Tuning a minibinder against an outer membrane beta-barrel protein

The target was a bacterial protein containing an outer membrane beta-barrel domain.

Target sequence: MKKLGMFFIISLLLSSSSYARSDKNKTFGLMVMGNFQLIDTTPNLDPGYGGGLYFDYRFNQRFSITADAWLATHDGEGSSDGDNSIELLGIPTVTLKYYFMKDEASNWDPYAGIGVGLYALTEGSVENGTNGFGLGAQIDVGFDYYFNNSISAGFAGIFHSVGIVHSLGDGGSDSSAILPFSVVGKVGYHF

The site lay almost entirely on beta strands and was mostly hydrophobic, with a few polar side chains. The binder was a 63-residue minibinder that met it with two helices and their connecting loop.

Starting binder: DEEEEEEKLEKLMEKLMPILLDAAIKIFKVTIEGSGNVFEKVLEILIDAYKKIAKAIKEYAEQ

The predicted pose of the binder on its target:
Amino acid sequence: MKKLGMFFIISLLLSSSSYARSDKNKTFGLMVMGNFQLIDTTPNLDPGYGGGLYFDYRFNQRFSITADAWLATHDGEGSSDGDNSIELLGIPTVTLKYYFMKDEASNWDPYAGIGVGLYALTEGSVENGTNGFGLGAQIDVGFDYYFNNSISAGFAGIFHSVGIVHSLGDGGSDSSAILPFSVVGKVGYHF
Amino acid sequence: DEEEEEEKLEKLMEKLMPILLDAAIKIFKVTIEGSGNVFEKVLEILIDAYKKIAKAIKEYAEQ
Repeated sequence: MKKLGMFFIISLLLSSSSYARSDKNKTFGLMVMGNFQLIDTTPNLDPGYGGGLYFDYRFNQRFSITADAWLATHDGEGSSDGDNSIELLGIPTVTLKYYFMKDEASNWDPYAGIGVGLYALTEGSVENGTNGFGLGAQIDVGFDYYFNNSISAGFAGIFHSVGIVHSLGDGGSDSSAILPFSVVGKVGYHF
Repeated sequence: DEEEEEEKLEKLMEKLMPILLDAAIKIFKVTIEGSGNVFEKVLEILIDAYKKIAKAIKEYAEQ
């Protein structure tokens, strides 16, 4: 098991030595994330974790667009009944990315991005759980590292800013804001 | 012709980025301030950004 894992890692490193960045324009990948609320809002979310999928289309050396869908679970501020979970979803979020480095000689491909998205907030097994629908923006800063022409790994920090609405009876509404920060690890298949 | 089409697309993306940045900054401001109906304020900002993006895409398509 350890020998197979080490062989895989060594093979990835050897593959990356032959070419800096992928010349493929499509990527499908997986994400894992930790979410943290850096600014107090109401509701205030405890740290959470989750994962998702992304698809990226690279237009050129400078720009790509990413669509992603993810789910993160957070502990709710609960009563003594035991903790309830709060699910935060981005479905979809779409980001326009700008890649800083022109030179394809580097295996590193850093970027910044600006996106918008649809968000949902649901309370899991909460009695009379409250659902919210959100609209927001995100600012991404991250990088991809290319192992070879097909496989990359990446890391990103994402600042989200989301306005959420919860429907009330009689056509009234209650609104709130959340500003989560996501730390994202990702792996991508380029094709 | 492919080189010319790529150049046009890149110019479109360069025009879109400031529109998105302005919208994101405004959204961050209203969510941090947290006063009034934040959702409606975010919606208004996104509608304004959509109008600007639609105009930019229309101009790109007419080239």

The binder's first helix ran from target Phe59 and Phe63, past Leu96 and Ile114, to Ser161 and Leu179. Its loop reached target Ser175, and its second helix lay over target Leu135. All structures and binding changes here were computed, not measured. Each mutant was built on, and compared with, the best design so far, called the template.

Mutant 1. With phenylalanine in place of Leu21, the binder was predicted to hold the target far less tightly. The leucine, on the first helix, had rested against target Ile114, and the mutant could not be placed reliably. An aromatic ring may have been too bulky there, despite being hydrophobic.

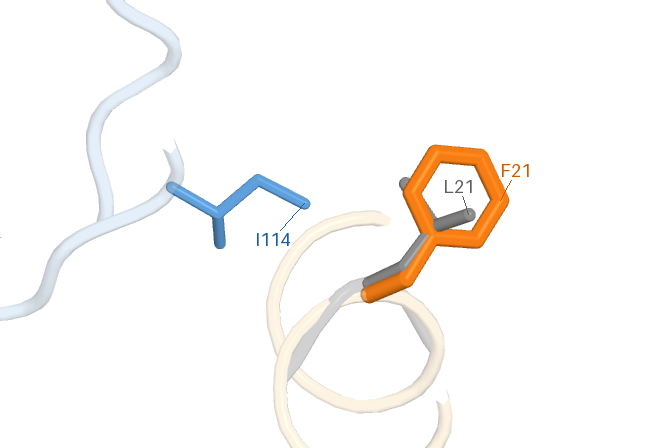
Phenylalanine in place of binder Leu21 near target Ile114, with the old side chain gray, the new one orange and the target blue. Throughout, dashed lines are the polar contacts of just the one model drawn; the description keeps to bonds found in a majority of the models.

Mutant 2. Against the template, arginine in place of Glu6, alanine in place of Leu21, valine in place of Phe28 and methionine in place of Phe39 were predicted to make a far poorer binder. Binder Phe28 had covered target Ile139, Phe159 and Leu179, while binder Phe39 had covered a patch including target Phe133, Leu135 and Val165. No dependable pose emerged. Losing both rings was a plausible cause, but no swap was isolated.

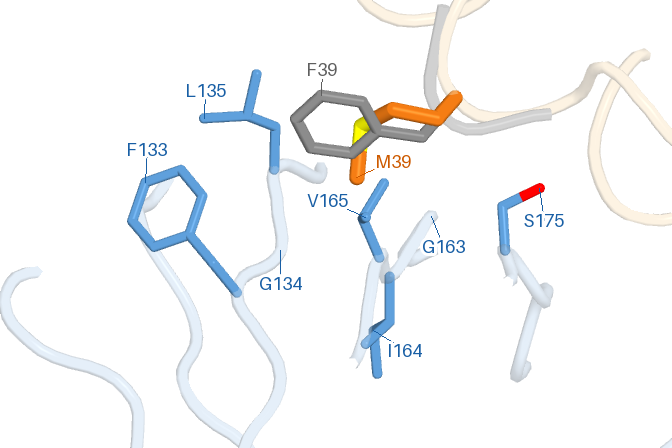
Methionine in place of binder Phe39, with target Phe133, Leu135, Ile164 and Val165.

Mutant 3. Lysine in place of Leu16 was likely a large setback for predicted binding. This first-helix leucine had only grazed target Leu96, and the mutant's placement was uncertain, so the contacts explained little. A charge beside an oily surface may have been unwelcome.

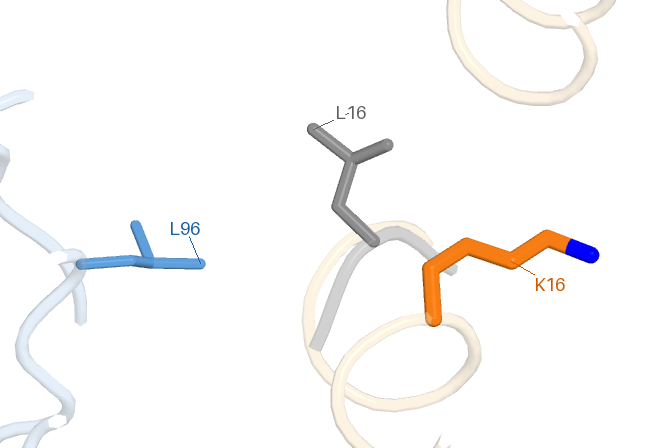
Lysine in place of binder Leu16, with target Leu96.

Mutant 4. With the template as the baseline, glycine in place of Val42 sharply lowered predicted affinity. The valine had sat against target Leu135, and no trustworthy complex was found without it. Glycine offers no side chain for packing and may also have loosened the second helix.

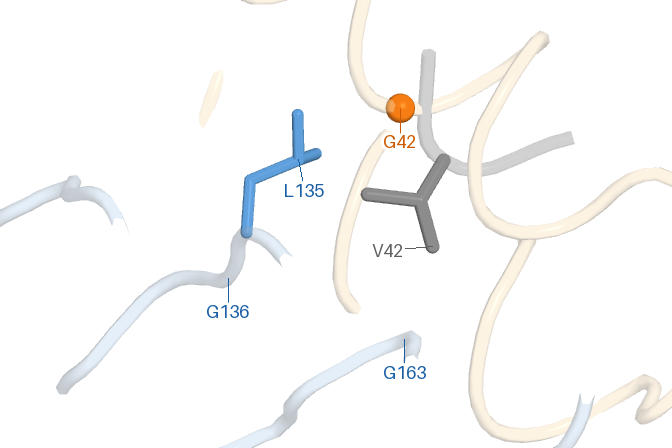
Glycine in place of binder Val42, with target Leu135, Gly136 and Gly163.

Mutant 5. What phenylalanine in place of Leu20, methionine in place of Phe28, valine in place of Phe39 and tryptophan in place of Leu46 produced was much weaker modelled binding. Binder Leu20 had met target Leu96 and Ile114, and binder Leu46 had met target Val116 and Leu135. The mutant lacked a convincing pose although all four positions stayed hydrophobic, suggesting that shape mattered too.

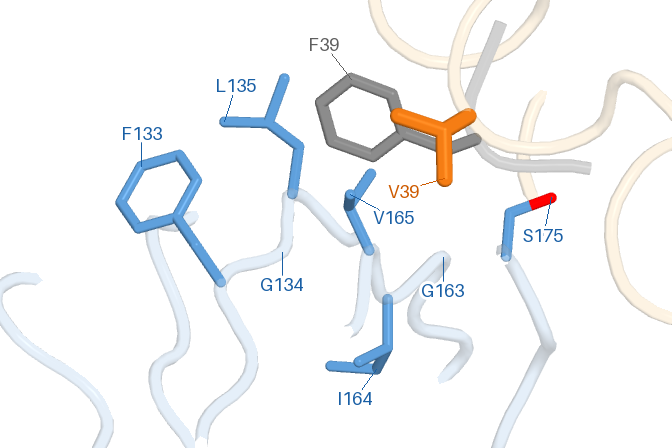
Valine in place of binder Phe39, with target Phe133, Leu135, Ile164 and Val165.

Mutant 6. The binder received tyrosine in place of Thr31; computed affinity decreased greatly relative to the template. The threonine had hydrogen-bonded to target Ser161 and nestled against target Ala177 and Leu179. The mutant could not be positioned with confidence, perhaps because the ring outgrew that space.

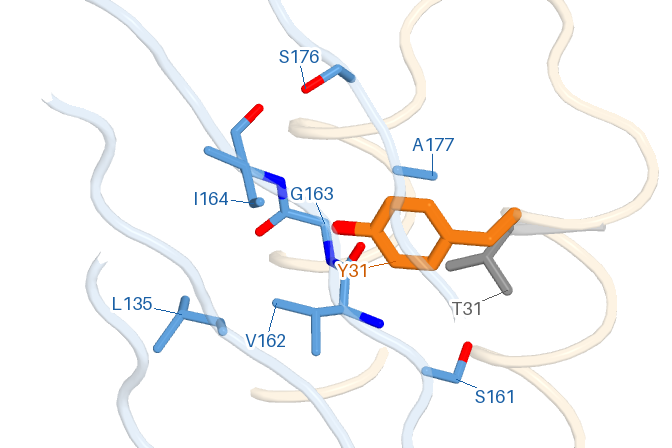
Tyrosine in place of binder Thr31, laid onto the template's pose, with target Ser161, Val162, Gly163 and Ala177.

Mutant 7. With leucine in place of Val42, the modelled binder appeared to bind far less tightly. No reliable pose showed whether the contact with target Leu135 survived. Since glycine had also fared badly, this template seemed sensitive to side-chain size here in both directions.

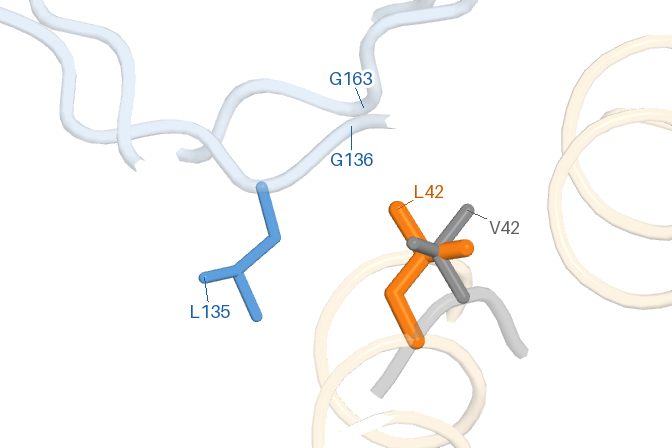
Leucine in place of binder Val42, with target Leu135, Gly136 and Gly163.

Mutant 8. Against the template, asparagine in place of Ile27 was predicted to make a far better binder. The first-helix isoleucine had leaned on target Ala137 and Ser161, with a hydrogen bond from its backbone to the serine. Asparagine kept that bond and the alanine contact, and its amide added bonds to the serine's backbone and side chain. Satisfying this polar spot probably outweighed the contact lost between binder Leu46 and target Val116. This mutant replaced the starting design as the template.

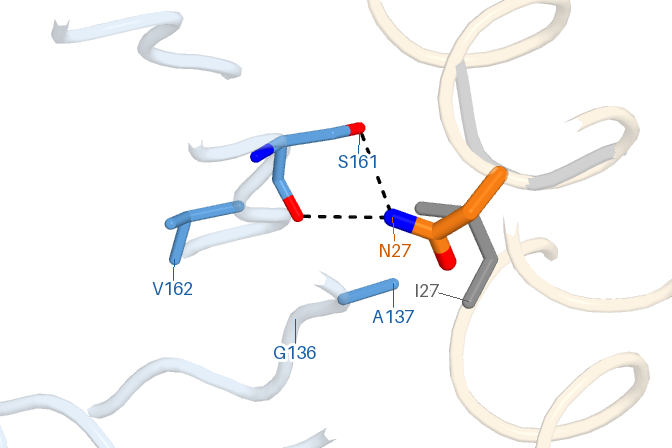
Asparagine in place of binder Ile27, with target Ala137 and Ser161.

Mutant 9. Asparagine in place of Glu10 was likely an improvement in predicted binding. Both side chains, early in the first helix, hydrogen-bonded to target Asn60 and lay against target Phe63, while binder Glu14 and Met17 lost their packing on that ring. The contacts did not explain the gain, though shedding a charge may have helped. The swap was carried forward.

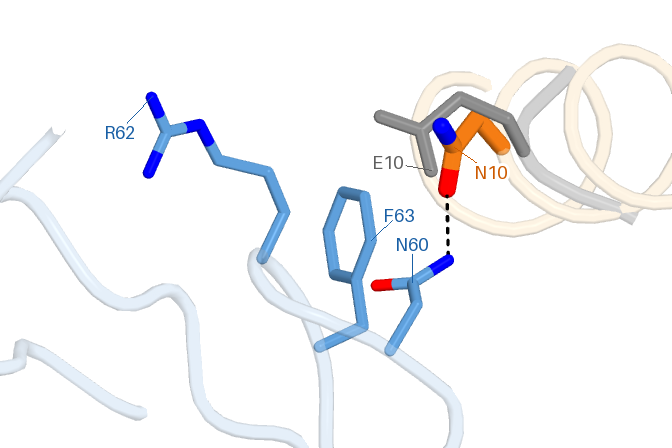
Asparagine in place of binder Glu10, with target Asn60, Arg62 and Phe63.

Mutant 10. With the template as the baseline, histidine in place of Val42 steeply lowered predicted affinity. Where valine had touched target Leu135, histidine reached target Ser161, Val162 and Gly163, bonding to the glycine's backbone. However, binder Asn27 lost both side-chain bonds to the serine, and binder Thr31 stopped packing against it. In this setting, histidine may have crowded its neighbours.

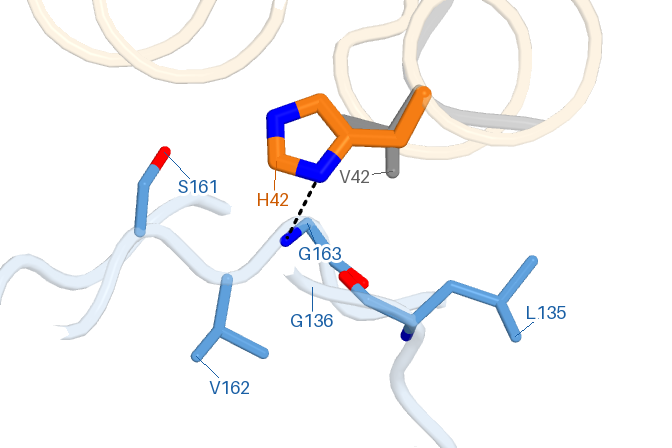
Histidine in place of binder Val42, with target Leu135, Ser161, Val162 and Gly163.

Mutant 11. What alanine in place of Thr31 produced was weaker modelled binding. Alanine still touched target Leu179 but gave up target Ala177 and the hydrogen bond to target Ser161. Taken with the tyrosine result, this suggested that the position needed a small side chain bearing a hydroxyl.

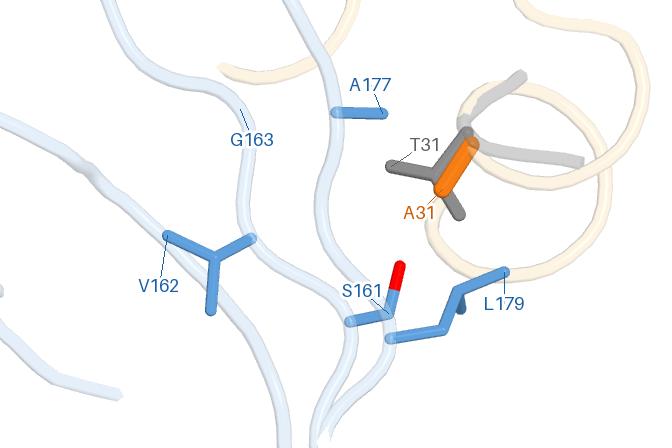
Alanine in place of binder Thr31, with target Ser161, Ala177 and Leu179.

Mutant 12. The binder received phenylalanine in place of Leu9, methionine in place of Glu14, isoleucine in place of Phe28 and histidine in place of Val42; computed affinity increased relative to the template. Binder Phe9 kept the contact with target Phe59. Methionine settled against target Phe63 and Tyr98, where glutamate had only brushed the former. Isoleucine covered less than the old ring but retained target Phe159 and Leu179. Histidine traded target Leu135 for Val162, Gly163 and a hydrogen bond to Ser161, while binder Asn27 lost its bond to that serine's backbone. Because histidine alone had hurt, its companions presumably offset or accommodated it, though none could be credited singly. All four swaps entered the template.

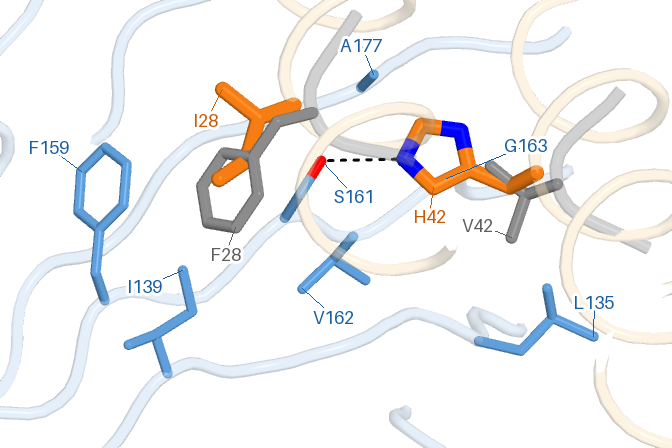
Isoleucine in place of binder Phe28 and histidine in place of binder Val42, with target Leu135, Phe159, Ser161 and Gly163.

Mutant 13. With leucine in place of Phe9, glutamate in place of Met17, asparagine in place of Leu21 and lysine in place of Leu43, the binder was predicted to bind far less tightly. Glutamate only skimmed target Leu96, which methionine had pressed against. The other three kept their target partners, Phe59, Ile114 and Leu135 respectively. Setting polar groups against hydrocarbon was probably costly even where contact persisted.

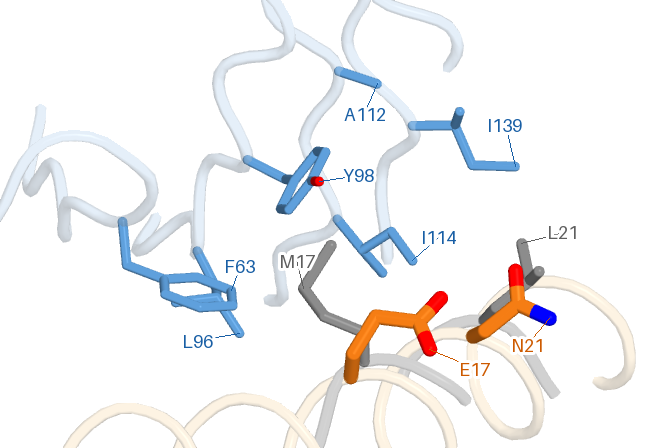
Glutamate in place of binder Met17 and asparagine in place of binder Leu21, with target Leu96, Tyr98 and Ile114.

Mutant 14. Against the template, arginine in place of Met17 was predicted to leave a much poorer binder. The side chain moved from target Leu96 to Phe63, and binder Asn37 lost its hydrogen bond to target Ser175. Like the glutamate-bearing mutant, this suggested that charge suited the patch badly.

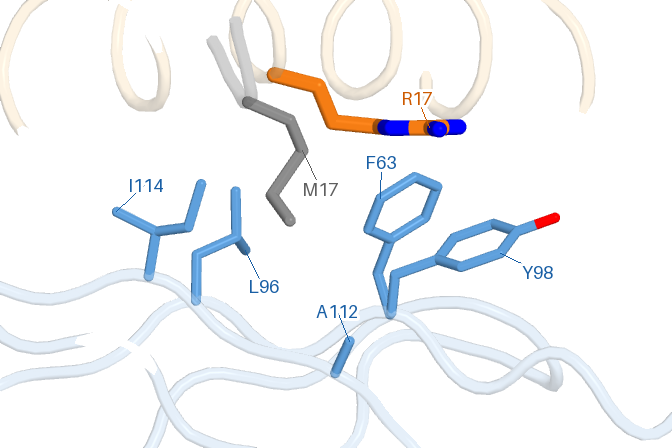
Arginine in place of binder Met17, with target Phe63, Leu96 and Tyr98.

Mutant 15. Combining lysine in place of Glu6, tyrosine in place of Leu16, phenylalanine in place of Asn27 and phenylalanine in place of Gly36 was likely a major setback for predicted binding. Binder Glu6 had touched target Asn60, and binder Asn27 had bonded through its backbone to target Ser161; the other two made only glancing contacts. A ring beside the serine may have been disruptive, but without a credible pose the cause remained open.

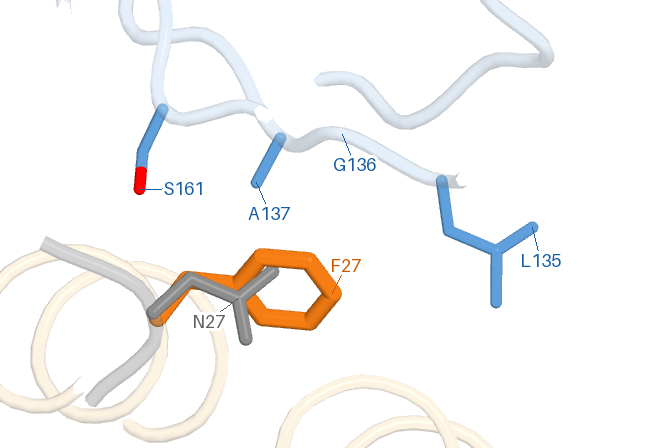
Phenylalanine in place of binder Asn27, with target Leu135, Ala137 and Ser161.

Mutant 16. With the template as the baseline, glutamine in place of Ile28 greatly lowered expected affinity. Packing against target Phe159 and Leu179 vanished, and binder Asn27 and Thr31 both lost hydrogen bonds to target Ser161. Hydrophobic packing here may have held those polar neighbours in position.

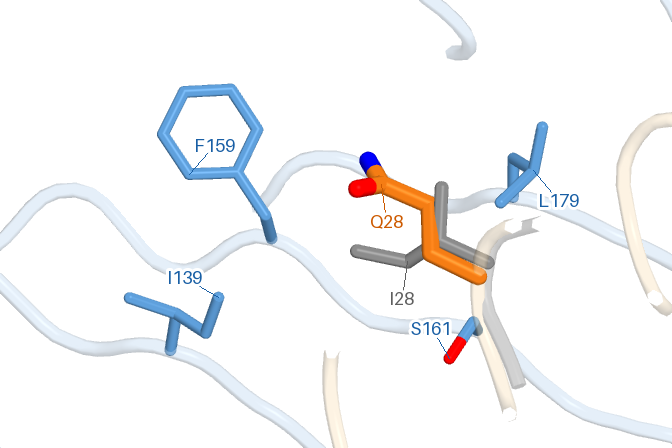
Glutamine in place of binder Ile28, with target Ile139, Phe159, Ser161 and Leu179.

Mutant 17. What isoleucine in place of Leu21 produced was weaker predicted binding. It still met target Ile114, but binder Ile28 lost contact with target Phe159. Branching nearer the backbone may have nudged the helix, and with the earlier swaps here, this pointed to a preference for leucine's shape.

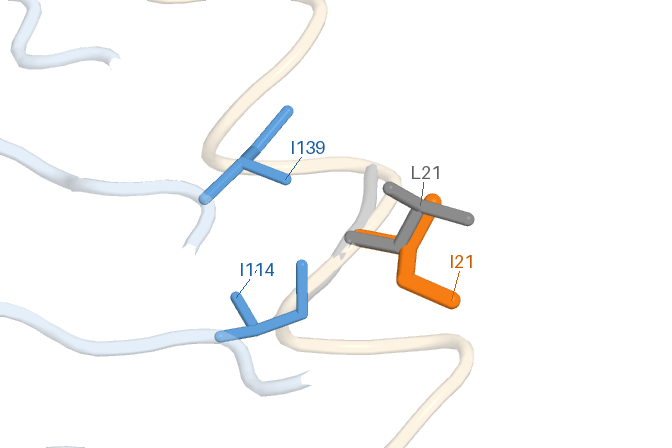
Isoleucine in place of binder Leu21, with target Ile114 and Ile139.

The best design was mutant 12, with a confidently modelled interface and far better predicted binding than the start. Its new residues were Phe9, Asn10, Met14, Asn27, Ile28 and His42.

Final binder: DEEEEEEKFNKLMMKLMPILLDAAIKNIKVTIEGSGNVFEKHLEILIDAYKKIAKAIKEYAEQ

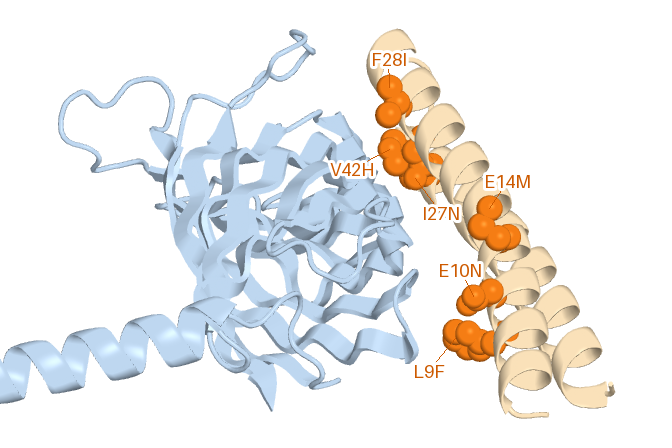
The final complex, with the target pale blue, the binder pale orange and side chains that differ from the start as orange spheres.

The predictions favored hydrophobic packing around a small polar centre. On the binder's first helix, that meant nonpolar side chains at 9, 13, 14, 17 and 20 for target Phe59, Phe63, Leu96 and Tyr98, leucine at 21 for target Ile114, and a sizeable hydrophobe at 28 for target Phe159 and Leu179. On the second helix, binder Phe39, Leu43 and Leu46 covered target Leu135.

Around target Ser161, the predictions favored binder Asn27 and Thr31, with His42 accepted only alongside other swaps. Binder Asn10 bonded to target Asn60, and binder Asn37 and the backbone of Val38 to target Ser175. The predictions argued against charge at binder positions 16 and 17, aromatic rings at 21 and 31, a polar side chain at 28, and changing Val42 on its own.